A nanobody against a sensor of ECF-type sigma factor

A tryptophan, the only one in the target, lies at the edge of a mostly helical site that mixes hydrophobic and charged side chains. The target is a sensor of ECF-type sigma factor from Chitinophagaceae, possibly one domain of it, and the binder is a nanobody, numbered sequentially along its chain. All structures and binding effects here are computed, and none is measured.

Target sequence: MKRILPFVILFTLSFAYSTQAQRSQSEKIEALKIAFLTERLQLTSSEAQQFWPVYQSYQNEVKGLRVDRKDGDILENEEKLLAIKKKYRPSFEKVIGADKTSRLYQAEKDFRTVLIKRLRNQRKN

Starting nanobody: EVQLVESGGGLVQPGGSLRLSCAASGYTSSILAMGWYRQAPGKGREFVAAIYAGGFIKYADSVKGRFTISRDNSKNTVYLQMNSLRAEDTAVYYCAATLLDDGFKDYWGQGTQVTVSS

At the start, the binder's CDR2 lies against target Ala31, Ile34, Gln49 and Trp52, while CDR3 meets target Arg23, Lys28 and Arg118. Each step edits the incumbent, the best design so far, and is compared with it.

Step 1, K105H in CDR3, leaves the rank about level. Lysine and histidine both only graze target Lys28, so little appears to be at stake. The edit is not kept.

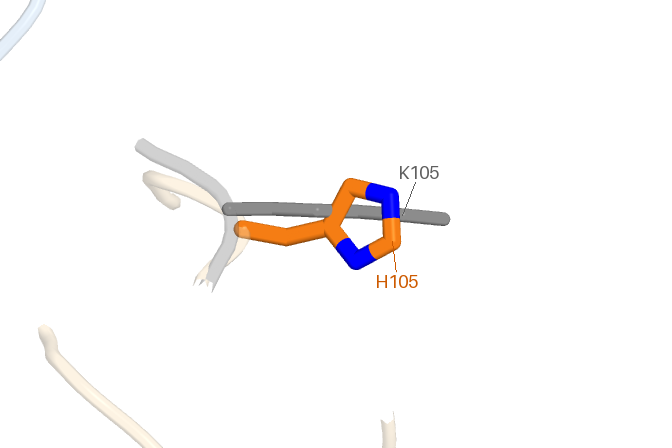
K105H, with no target residue near enough to draw; close-ups show old side chains in gray, new ones in orange and target residues in blue. These views use one predicted model apiece and draw its polar contacts as dashes; the discussion ignores those that don't recur across predictions.

Step 2, A53V/I57N in CDR2, gives a better predicted binder and becomes the incumbent. Binder Ala53 hardly reaches target Ala35, whereas the larger valine rests against it, plausibly filling a small hydrophobic gap. Asn57 keeps isoleucine's backbone hydrogen bond to target Gln49. Nearby, binder Phe56 gains target Pro53, and binder Gly54 loses its backbone bond to target Ser45. The credit belongs to the pair.

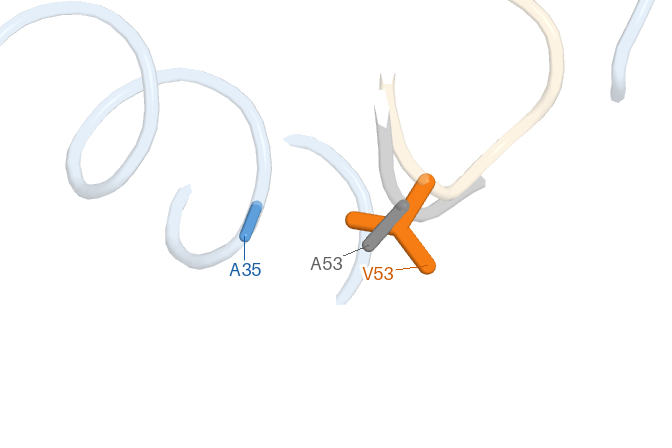
A53V beside target Ala35.

Step 3, Y52D/D101P, ranks far lower and is dropped. The variant cannot be placed reliably on the target. In the incumbent, CDR2's Tyr52 covers target Ala31 and Ile34, while CDR3's Asp101 only brushes target Arg118. A carboxylate probably suits that hydrophobic patch badly, but proline could also distort CDR3.

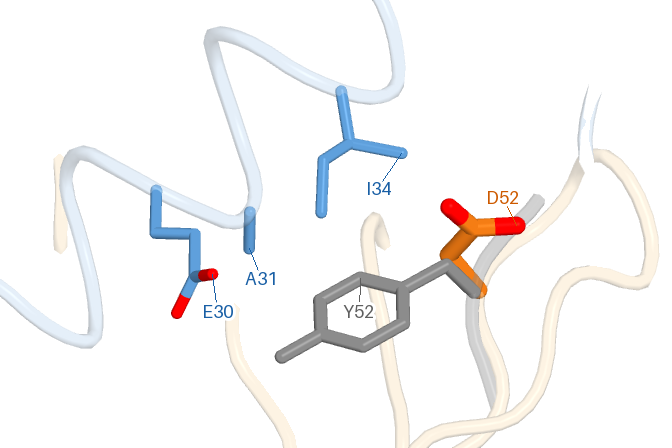
Y52D laid onto the earlier design's pose, with target Glu30, Ala31 and Ile34.

Step 4, L100W in CDR3, makes no clear difference to the rank. Leucine lies along target Arg118 and forms a backbone hydrogen bond with it; tryptophan leans on target Leu32 instead. The exchange seems even, and leucine stays.

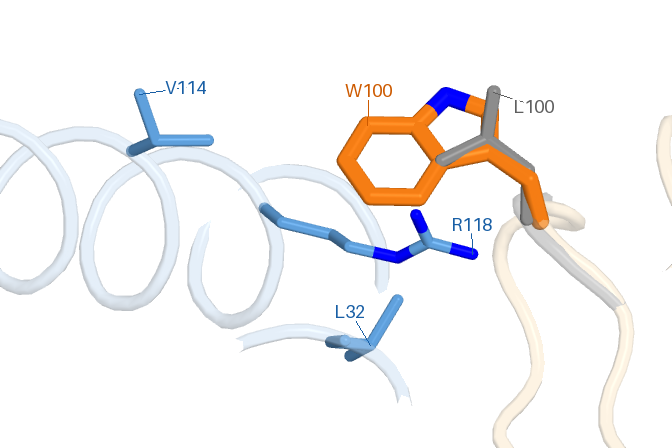
L100W among target Leu32, Val114 and Arg118.

Step 5, G54T in CDR2, is expected to hurt binding. Glycine skims target Thr38, Thr44, Ser45 and Ala48. Threonine presses against target Ile34 and Thr38, and the nanobody adopts a different pose. Its branching next to the backbone may fit this loop poorly, and it is rejected.

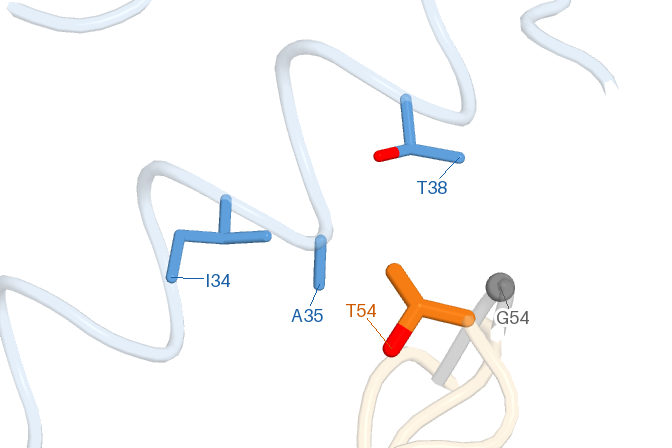
G54T with target Ile34, Ala35 and Thr38.

Step 6, G54L, ranks alongside the incumbent and is not kept. Unlike glycine, leucine settles against target Thr38, Ser45 and Ala48, with backbone bonds to Ser45 and Gln49. Binder Val53 gains target Ile34, but binder Phe56 and Asn57 lose target Gln49. Gains and losses may cancel, and size alone seems not to explain threonine's result.

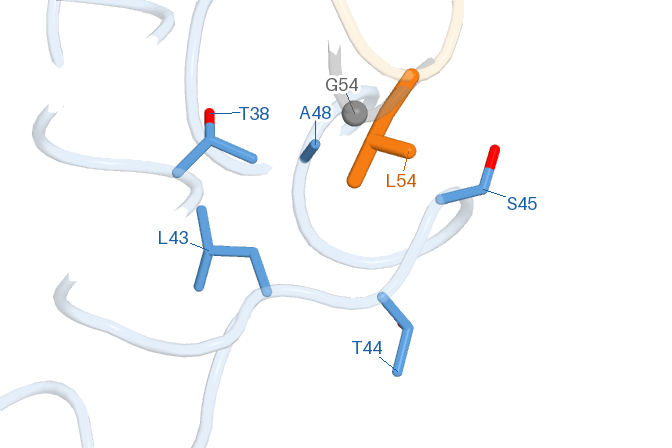
G54L near target Thr38, Leu43, Thr44, Ser45 and Ala48.

Step 7, N57D/F104Y, has little effect on predicted binding. In CDR2, aspartate still hydrogen-bonds to target Gln49. In CDR3, tyrosine keeps phenylalanine's contact with target Lys28, Leu119 and Gln122, but gives up Ile29, Leu32 and the backbone bond to Lys28. The more polar pair is tolerated but not adopted.

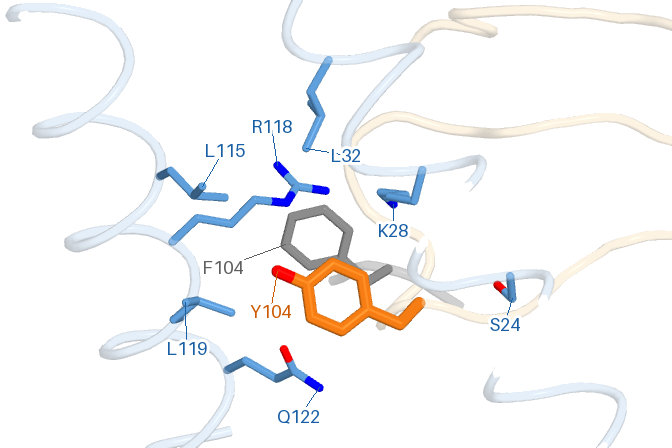
F104Y with target residues including Lys28, Leu32, Leu119 and Gln122.

Step 8, F104L, also holds the rank about steady. Leucine retains target Lys28, Ile29 and Leu32, but loses Leu119, Gln122 and the bond to Lys28. A backbone bond to target Arg118 passes from binder Leu100 to Asp101, and framework Tyr37 leaves target Glu27. A ring appears optional here, though the incumbent stands.

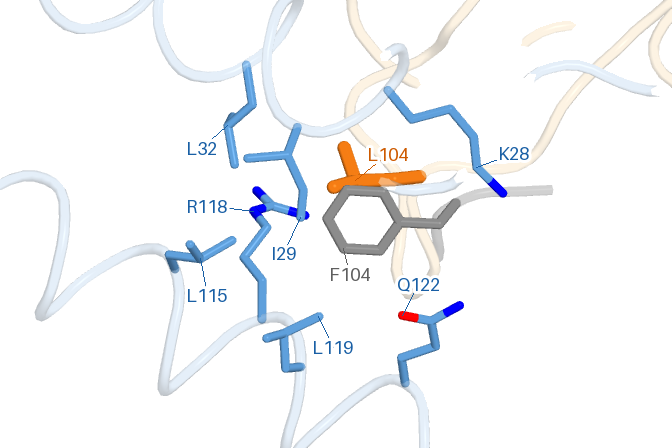
F104L with target residues including Lys28, Ile29, Leu32 and Leu119.

Step 9, Y52S/G54P in CDR2, yields a poorer predicted binder and is discarded. Serine scarcely reaches target Ala31 and leaves Ile34, both of which tyrosine covered. Proline, like glycine, makes only glancing contact near target Ser45, and the pose changes. The lost ring, the stiffened loop or both may be responsible.

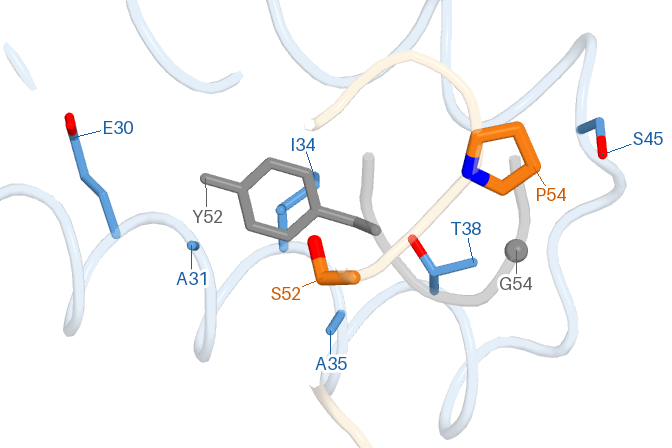
Y52S/G54P with target residues including Ala31, Ile34, Thr38 and Ser45.

Step 10, A97R in CDR3, ranks lower and is set aside. Alanine has a backbone hydrogen bond to target Arg23, while arginine finds no lasting partner. Binder Tyr37, Thr98 and Phe104 also lose their packing against target Glu27, Ala31 and Gln122, respectively. A long positive side chain near another arginine may unsettle the loop.

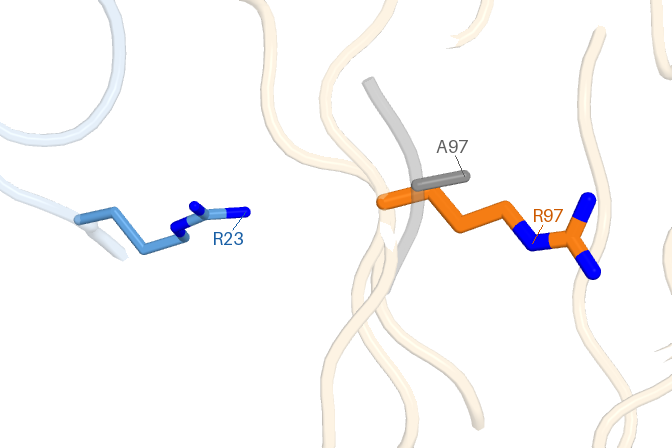
A97R beside target Arg23.

Step 11, L100P, is expected neither to help nor to hurt. Proline keeps the backbone bond to target Arg118 without leucine's packing against it, suggesting that this packing contributes little. The incumbent is unchanged.

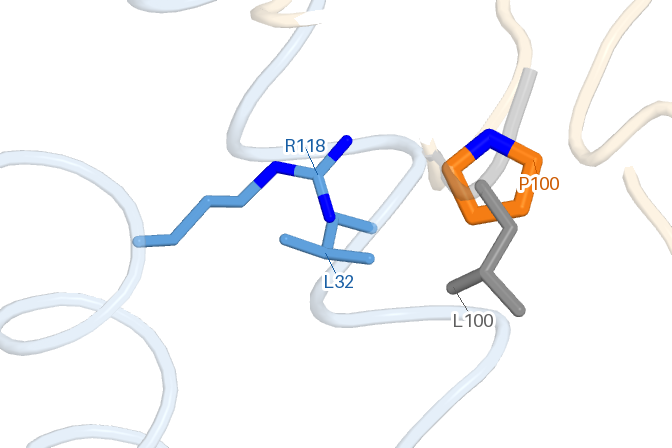
L100P with target Leu32 and Arg118.

Step 12, Y52Q/G55Y in CDR2, gives a much poorer predicted binder and is dropped. No dependable pose emerges. Glutamine removes the ring that covered target Ala31 and Ile34, while tyrosine adds bulk where glycine just skirted target Ser45 and Gln49. Either could disrupt the fit.

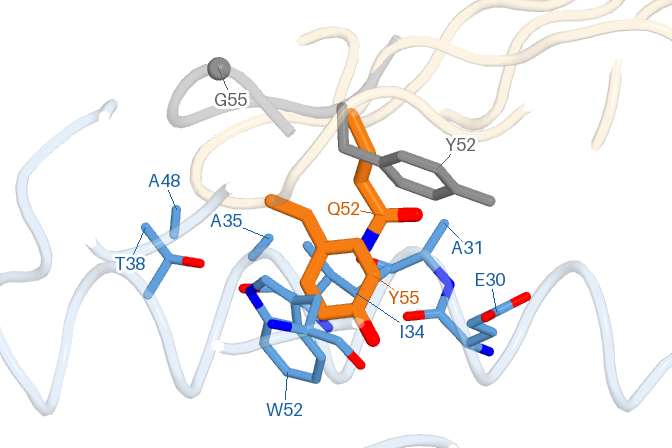
Y52Q/G55Y laid onto the earlier design's pose, with target residues including Ala31, Ile34, Ala48 and Trp52.

Step 13, F56Y in CDR2, is expected to help, and the variant becomes the incumbent. Both rings lie against target Ile34, Gln49 and Trp52, although tyrosine loses Pro53 in this model. A hydroxyl might suit the partly polar surroundings, but no new hydrogen bond appears, and the contacts do not explain the gain.

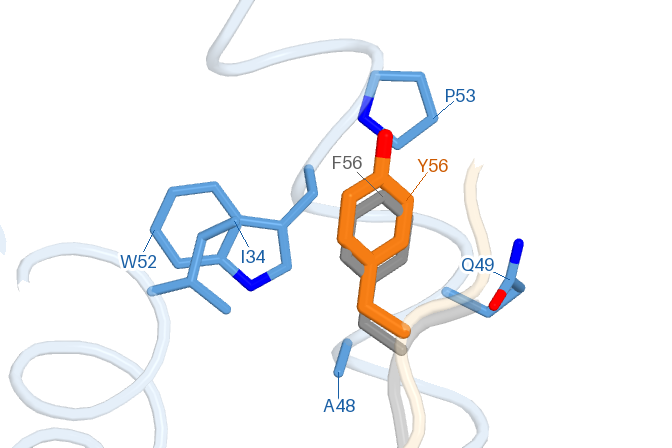
F56Y with target Ile34, Ala48, Gln49, Trp52 and Pro53.

Step 14 repeats F104L on the new incumbent, and the rank again hardly moves. Leucine holds target Lys28, Ile29 and Leu32 while giving up Leu119 and the backbone bond to Lys28. A smaller hydrophobic side chain again seems sufficient, but phenylalanine stays.

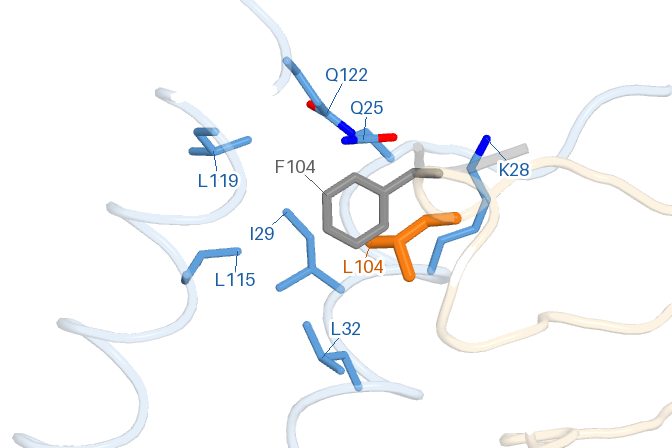
F104L with target residues including Gln25, Lys28, Ile29, Leu32 and Leu119.

Step 15, L100D, ranks higher and takes over as the incumbent. Where leucine merely rested against target Arg118, aspartate forms a salt bridge. Binder Asp101 gains a salt bridge to target Lys28, and the backbones of binder Asp101 and Gly103 now hydrogen-bond to that lysine. Since tryptophan and proline made little difference here, complementary charge is the likely advantage.

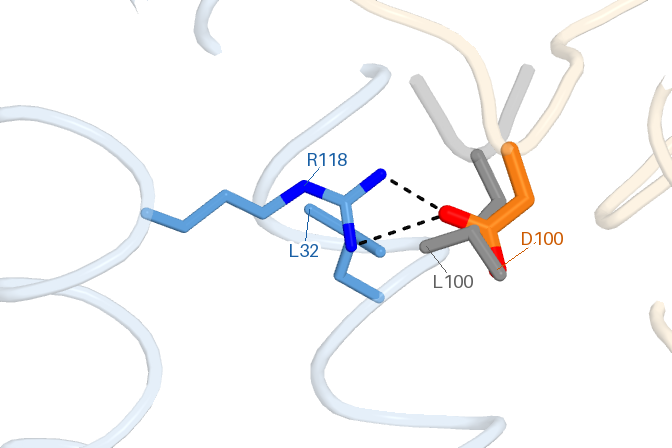
L100D with target Leu32 and Arg118.

Step 16, G55S/D106L, is expected to hurt and is not carried forward. In CDR2, serine turns glycine's faint contact with target Gln49 into a backbone bond. In CDR3, aspartate touches target Ser24 and sits near the like charge of Glu27; leucine removes that repulsion and touches both. Binder Phe104 also gains target Leu115 and Arg118. These contacts look favorable and leave the decline unexplained, and neither edit is tested alone.

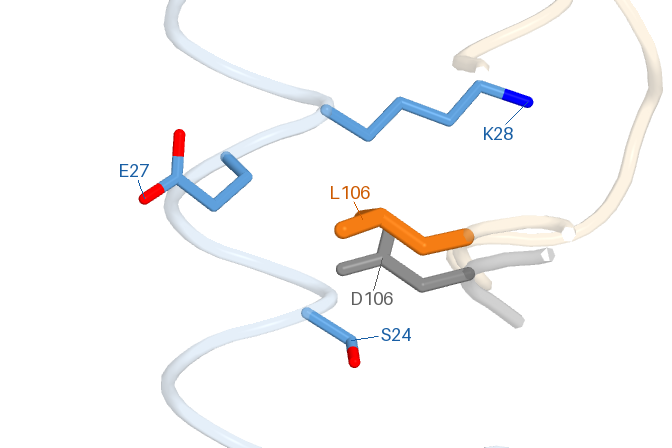
D106L with target Ser24, Glu27 and Lys28.

Step 17, K58R in CDR2, ranks about the same. Lysine forms a salt bridge with target Glu30, while arginine only grazes target Glu27. That bridge appears dispensable, but nothing is gained, and lysine stays.

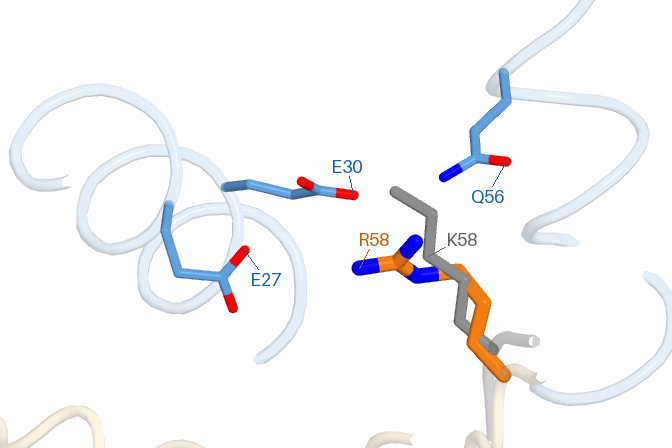
K58R with target Glu27, Glu30 and Gln56.

The best design overall is the incumbent from step 15, carrying A53V/F56Y/I57N/L100D. It is a far better predicted binder than the start, and its interface is modelled with confidence.

Final nanobody: EVQLVESGGGLVQPGGSLRLSCAASGYTSSILAMGWYRQAPGKGREFVAAIYVGGYNKYADSVKGRFTISRDNSKNTVYLQMNSLRAEDTAVYYCAATLDDDGFKDYWGQGTQVTVSS

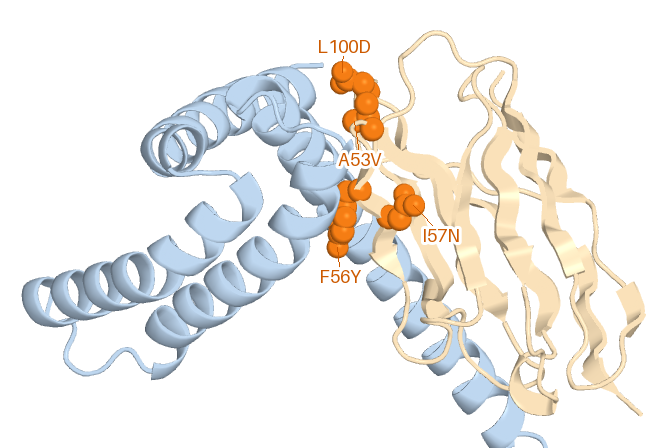
The final complex, with the target in pale blue, the binder in pale orange and side chains that differ from the start as orange spheres.

The predictions favor a binder that covers the target's hydrophobic helix surface with CDR2 and meets its positive charges with CDR3. In CDR2, that means Tyr52 over target Ala31 and Ile34, and Tyr56 against target Ile34, Gln49, Trp52 and, in the final model, Pro53. Val53 against target Ala35 and Asn57 at target Gln49 are supported as a pair. In CDR3, Asp100 pairs with target Arg118 and Asp101 with target Lys28, while position 104 accepts a ring or a leucine against Lys28 and its neighbors.

The predictions argue against threonine at binder position 54 and arginine at 97. They also suggest keeping Tyr52 and Gly55, since every variant replacing either ranks lower, though always with a second edit present. Extra contacts or bulk alone are not expected to help reliably, and the clearest chemical case is for an acidic side chain facing target Arg118.